User: What chemical problem does this site pose for a binder?

Advisor: The target, an HTH merR-type domain-containing protein, offers a mostly helical surface where aspartates and glutamates surround a few hydrophobic side chains, with arginines nearby. A binder has to cover the nonpolar area while finding partners for the charges it buries.

User: Here is the target: MPGGGMMQIGELAERTELSLRTLRHYDEIGLLEPSGRSEGGFRLYTEGDYQRLMLIRRMKPLGYSLEQMRDLLRALDAAGAESVSGAEAKQLLAEFLTDAQQRRAKLEKQLAAADEFIGLLSDRITR

And the starting nanobody: QVQLVESGGALVQPGGSLRLSCAASGFTVSRAWTRWYRQAPGKEREWVAGMLSGSSSTSYEDSVKGRFTISRDDARNTVYLQMNSLKPEDTAVYYCNVFLDETYWGQGTQVTVSS

This is the structural model for those sequences.
């Protein structure tokens, strides 16, 4: 019964259904760095690192680039660590929300277009 | 060190246009979350527009949508705010702002919309 300690990259990959290559790449570009290293030099991740990865996965469908995801995670960190004032933190989060809502609206339009096309195909098949 | 210098503020008639510039030094603008704020007399500073790093992902305050456009020239390391269809309520000091590890502010440039 482990006490909720560190996990290696293989366990993280399994829990998130991501490839080892993806997780190593996230480390290389500074998007999701391991919180520690084992005595043998293996990457070690906390439950907090897992939660950050889950945020990354939620941002990807909205079309954020890796650089944008890193910036958004930095803004969340700044708000949580109080390295910016409470008012600045609220504004950063409001900008997050506004941008995400615009991206969601774009996805709605794409879904509507896809539904229209599928409908056209269905009509052709039933003739 | 990070420095931001705004320019382009002027007196303009309602319906007119202006382009504000924010010359940046000490960092590369394409790697920063860049924003414009404004402060009208007697009011608090308010966010106007923002652009995420690395792309043309932009967002705007509702009252300026369709009239204002934030953009960037990476070769000149400069951020712009194109303001069209200006209204008297757009009168304010406009500030360039960037987020890296913390926020950085310019000194501001005055925009006055008056007949």

Where does the evidence come from?

Advisor: Every structure and binding outcome here is computed, and none is measured. Residues are numbered sequentially along each chain, without an antibody numbering scheme.

User: The first step is S57A/T103G, in the nanobody's CDR2 and CDR3. What happens?

Advisor: The pair is predicted to bind worse than the start. S57 hydrogen bonds to the target's D99 and R103, and T103 to its E88. Both mutations remove a hydroxyl, but the variant has no reliable pose, and this step cannot separate their effects.

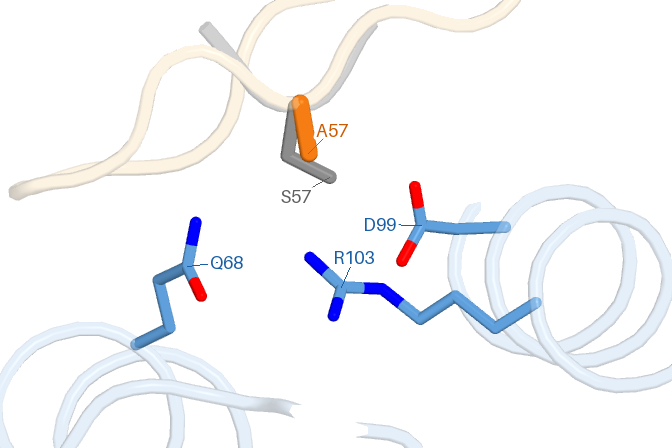
S57A overlaid on the earlier pose near target Q68, D99 and R103, with the old side chain gray, the new one orange and target residues blue. Dashes in these pictures mark polar contacts in a single prediction; the description keeps to bonds found in a majority of the models.

User: What about T103K?

Advisor: It ranks lower than the start. Lysine could in principle replace threonine's hydrogen bond to the target's E88 with a salt bridge, but no dependable pose emerges. A nearby opposite charge seems insufficient.

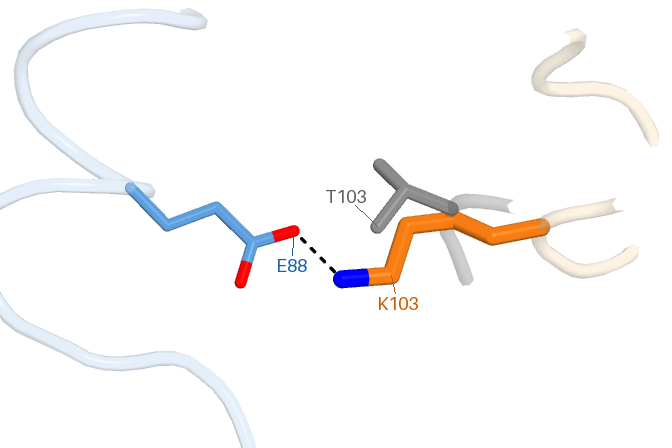
T103K beside target E88.

User: And R35N/S57Y, in CDR1 and CDR2?

Advisor: That comes out far behind in the prediction, with an uncertain pose. R35 lies against the target's L92 and forms a salt bridge with E95. Asparagine lacks its reach and charge, while tyrosine may crowd the space serine occupies near target D99 and R103. Either could be responsible.

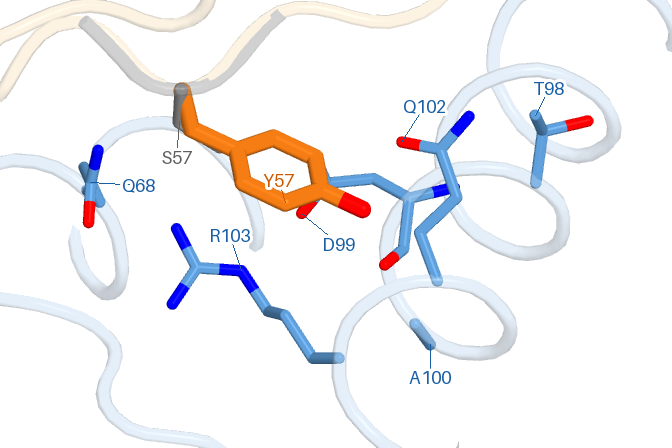
S57Y overlaid on the earlier pose near target Q68, D99 and R103.

User: How does R31N in CDR1 fare?

Advisor: It ranks about level with the start, which remains the running best. R31 sits near the target's R70, a like charge, and asparagine makes no lasting contact. Removing that potential repulsion brings no evident gain.

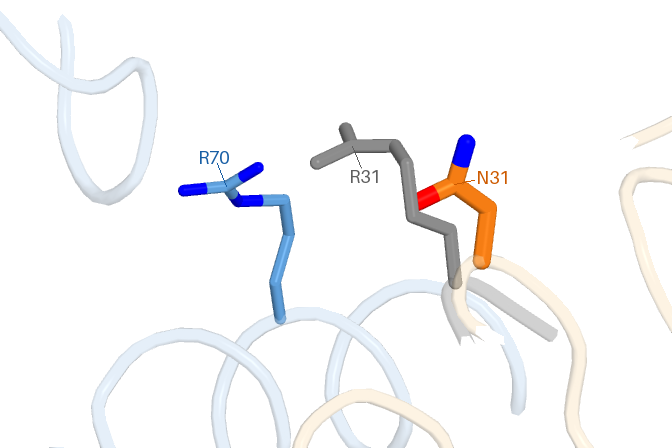
R31N near target R70.

User: Next is R35T/T103N.

Advisor: Together they are predicted to impair binding. Threonine at 35 cannot keep the salt bridge to target E95. Asparagine at 103 could still donate a hydrogen bond to target E88, but the pose is too uncertain to tell.

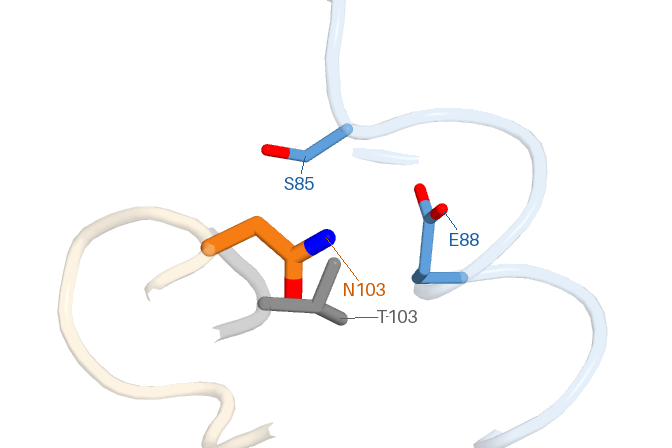
T103N near target S85 and E88.

User: What does S53R do in CDR2?

Advisor: Predicted binding is essentially unchanged. Serine hydrogen bonds to the target's D71, whereas arginine forms a salt bridge there, rests against E67 and makes a backbone hydrogen bond with Q68. However, the pose shifts, and the nanobody's W33 loses its packing against target L72, A75 and F96. The gains and losses may cancel.

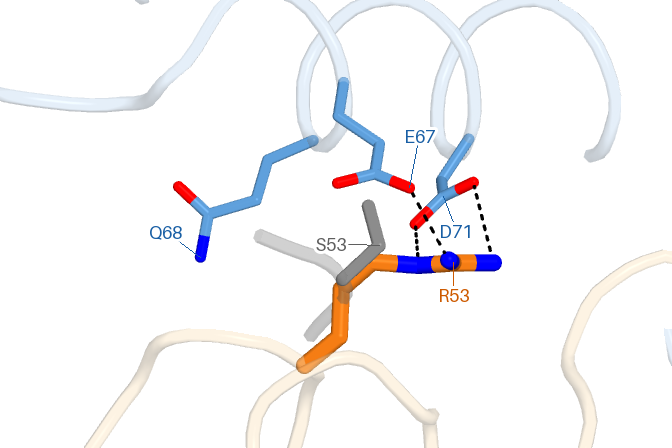
S53R with target E67, Q68 and D71.

User: And L52D/S55Y, in the same loop?

Advisor: This variant ranks far lower than the start and has no trustworthy pose. L52 packs against the target's D99, so aspartate would put two negative charges together. S55 only grazes target Q68, and tyrosine adds considerable bulk there. Repulsion and crowding are both plausible.

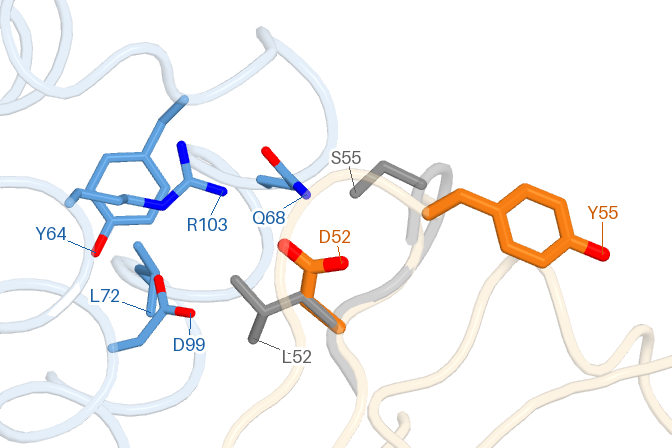
L52D/S55Y overlaid on the earlier pose near target Y64, Q68, L72, D99 and R103.

User: What about S57A alone?

Advisor: It is predicted to bind worse, again without a reliable pose. Alanine is essentially serine without the hydroxyl, which suggests that the hydrogen bonds to target D99 and R103 matter. This mutation could account for the first step's loss by itself.

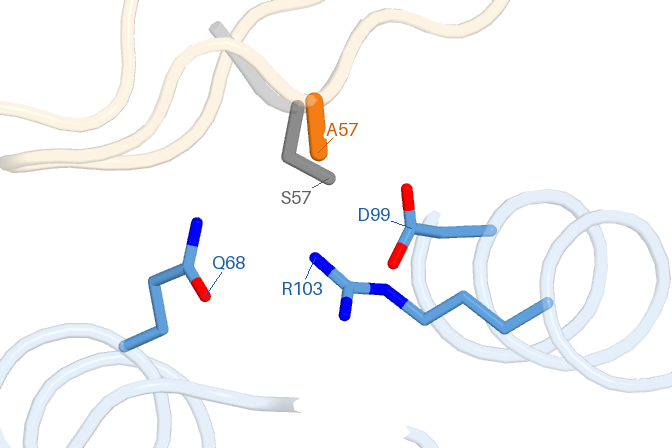
S57A overlaid on the earlier pose near target Q68, D99 and R103.

User: How does R31Y/R35N compare?

Advisor: It is predicted to destabilize the complex greatly, and the pose is unresolved. Tyrosine removes the like charge near target R70, while asparagine gives up the salt bridge to target E95. R35N now features in two large losses, which casts suspicion on it, though it is never tested alone.

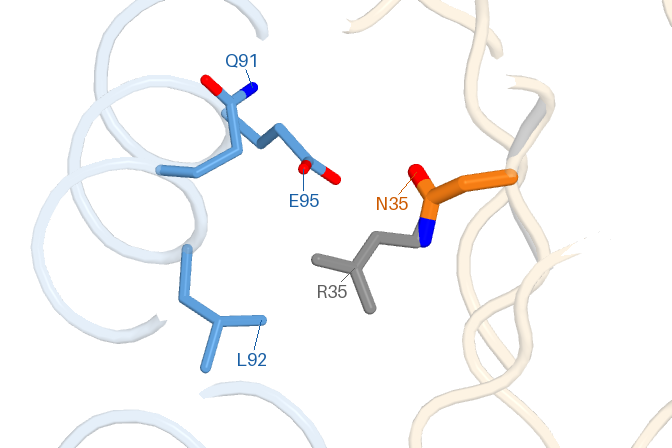
R35N overlaid on the earlier pose near target Q91, L92 and E95.

User: And R35K/S53D?

Advisor: The pair comes out far behind the start in the prediction, with no dependable pose. Lysine keeps the charge but lacks arginine's flat, hydrogen-bonding guanidinium for target E95. Aspartate at 53 would face the target's D71, a likely repulsion, so lysine cannot be judged separately.

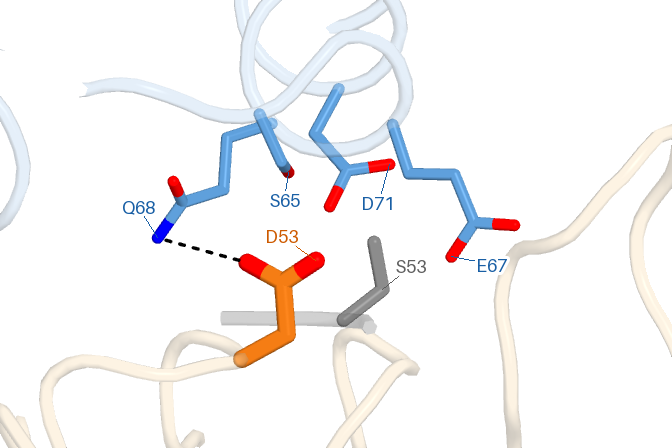
S53D near target E67, Q68 and D71.

User: What does S53T do?

Advisor: It is predicted to bind better and becomes the running best. Threonine keeps the hydrogen bond to target D71, adds backbone hydrogen bonds with Q68 and D71, and packs against E67. The nanobody's W33 gains contact with target D71 while losing L72 and A75. The added methyl may improve the fit while preserving a hydroxyl for the acid.

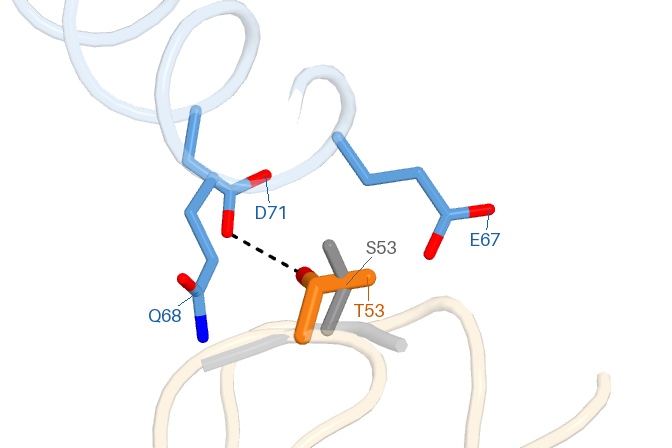
S53T with target E67, Q68 and D71.

User: On that background, what about R31N/S57D?

Advisor: It ranks lower than the running best. R31 now has a salt bridge to target E67, which asparagine loses, so the earlier neutral result may not apply. D57 forms a salt bridge with target R103 and a hydrogen bond with Q68, but gives up serine's bond to D99, a fellow acid. The nanobody's T53 also loses its backbone bond with Q68.

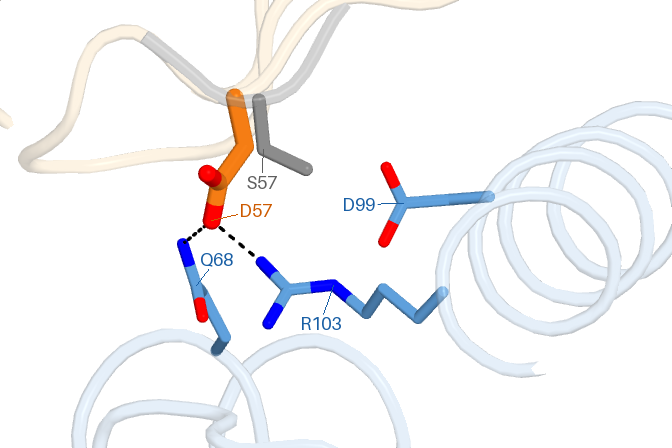
S57D with target Q68, D99 and R103.

User: Next is S59H/D101S, in CDR2 and CDR3.

Advisor: These are predicted to improve binding, and both are carried forward. S59 only brushes the target, whereas histidine reaches far enough to pack against its T98 and D99 and hydrogen bond to D99. At 101, serine trades a backbone hydrogen bond with target S83 for glancing contacts, and T53 loses its backbone bond with target D71. Histidine's contacts are an appealing explanation, but removing an acid near this acidic surface could also help.

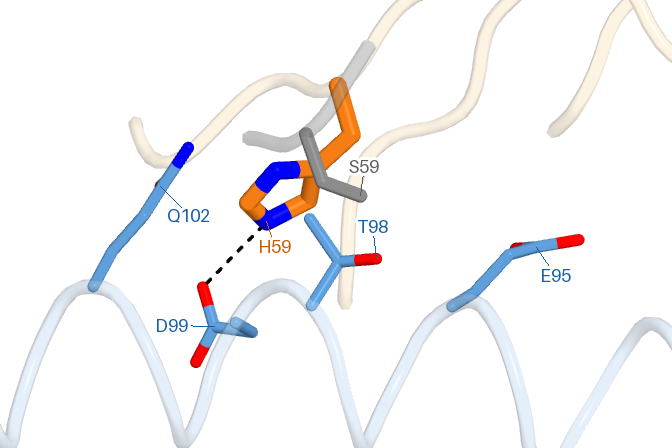
S59H with target E95, T98, D99 and Q102.

User: And S55G/L100F, in those same loops?

Advisor: The variant comes out ahead in the prediction and becomes the running best. The mutated residues do little to explain it: glycine loses a faint contact with target Q68, and phenylalanine only skims target R74, where leucine has a backbone hydrogen bond. Elsewhere, the target's E88 exchanges its bond with the nanobody's T103 for a salt bridge with R35 and a hydrogen bond with framework Y37. The benefit may therefore be indirect.

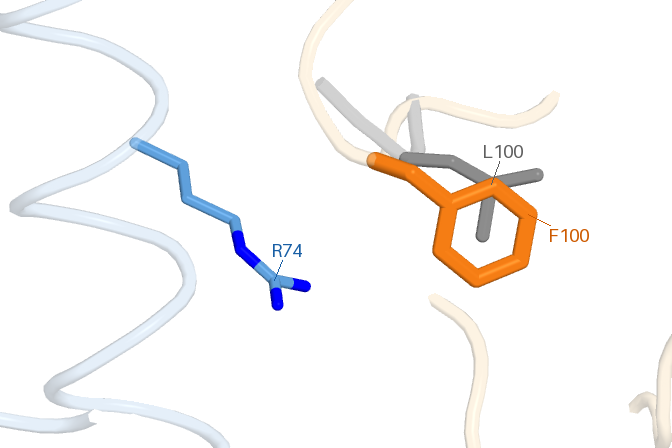
L100F beside target R74.

User: What happens with W33H/R35W in CDR1?

Advisor: Predicted binding is far worse, and no reliable pose remains. W33 packs against the target's D71, L92, E95 and F96 and hydrogen bonds to E95, and histidine would cover less of that surface. Tryptophan at 35 cannot replace the salt bridges to target E88 and E95. Either change could disrupt the center of the interface.

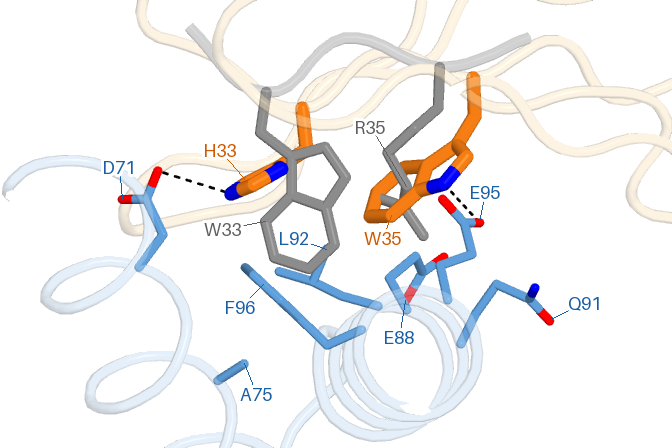
W33H/R35W near target D71, E88, L92, E95 and F96.

User: And T53G/H59A in CDR2?

Advisor: That ranks far lower than the running best, with an uncertain pose. Glycine removes the hydroxyl that bonds to target D71, and alanine removes the ring lying against target T98, D99 and Q102. The loss fits a role for these side chains without showing each one's share.

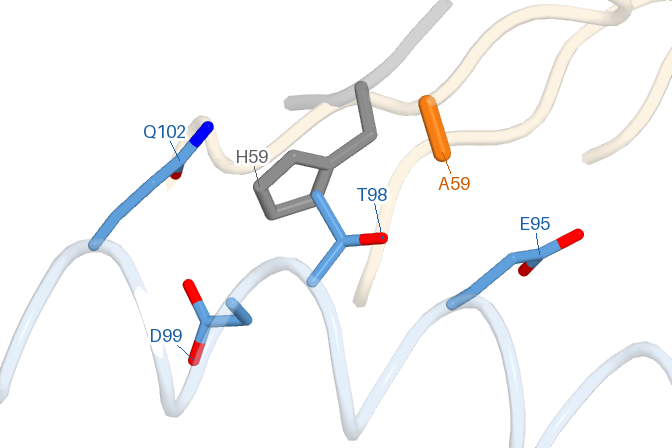
H59A near target E95, T98, D99 and Q102.

User: Which design is best overall?

Advisor: The one carrying S53T/S55G/S59H/L100F/D101S. It is predicted to bind far better than the start, with moderate confidence in its modelled interface.

Its sequence is: QVQLVESGGALVQPGGSLRLSCAASGFTVSRAWTRWYRQAPGKEREWVAGMLTGGSSTHYEDSVKGRFTISRDDARNTVYLQMNSLKPEDTAVYYCNVFFSETYWGQGTQVTVSS

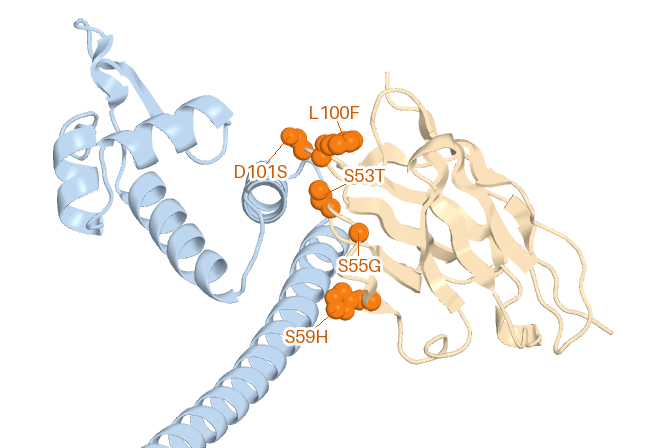
The final complex, with the target pale blue, the nanobody pale orange and side chains that differ from the start as orange spheres.

User: So what does this target want from a binder?

Advisor: The predictions favor aromatic cover for the hydrophobic patch, with hydrogen bond donors and positive charges meeting the surrounding acids. The nanobody's W33 covers target L92 and F96, and its F99 lies against R74, A75, A78 and L92. R35 bridges target E88 and E95, supported by framework Y37 and W47 respectively. Every variant replacing R35 ranks lower, although each carries a second mutation.

In CDR2, the predictions favor small hydroxyl side chains, T53 for target D71 and S57 for target D99 and R103, alongside nonpolar L52 and a histidine at 59 reaching D99. At the edges, R31 pairs with target E67, and S101 makes a backbone hydrogen bond with target S83 in the final model.

They argue against removing the hydroxyl at 57 and, from paired mutations only, against acids at 52 or 53 and a smaller ring at 33. Adding positive charge is no general remedy either: arginine at 53 gives no predicted gain, and lysine at 103 ranks lower.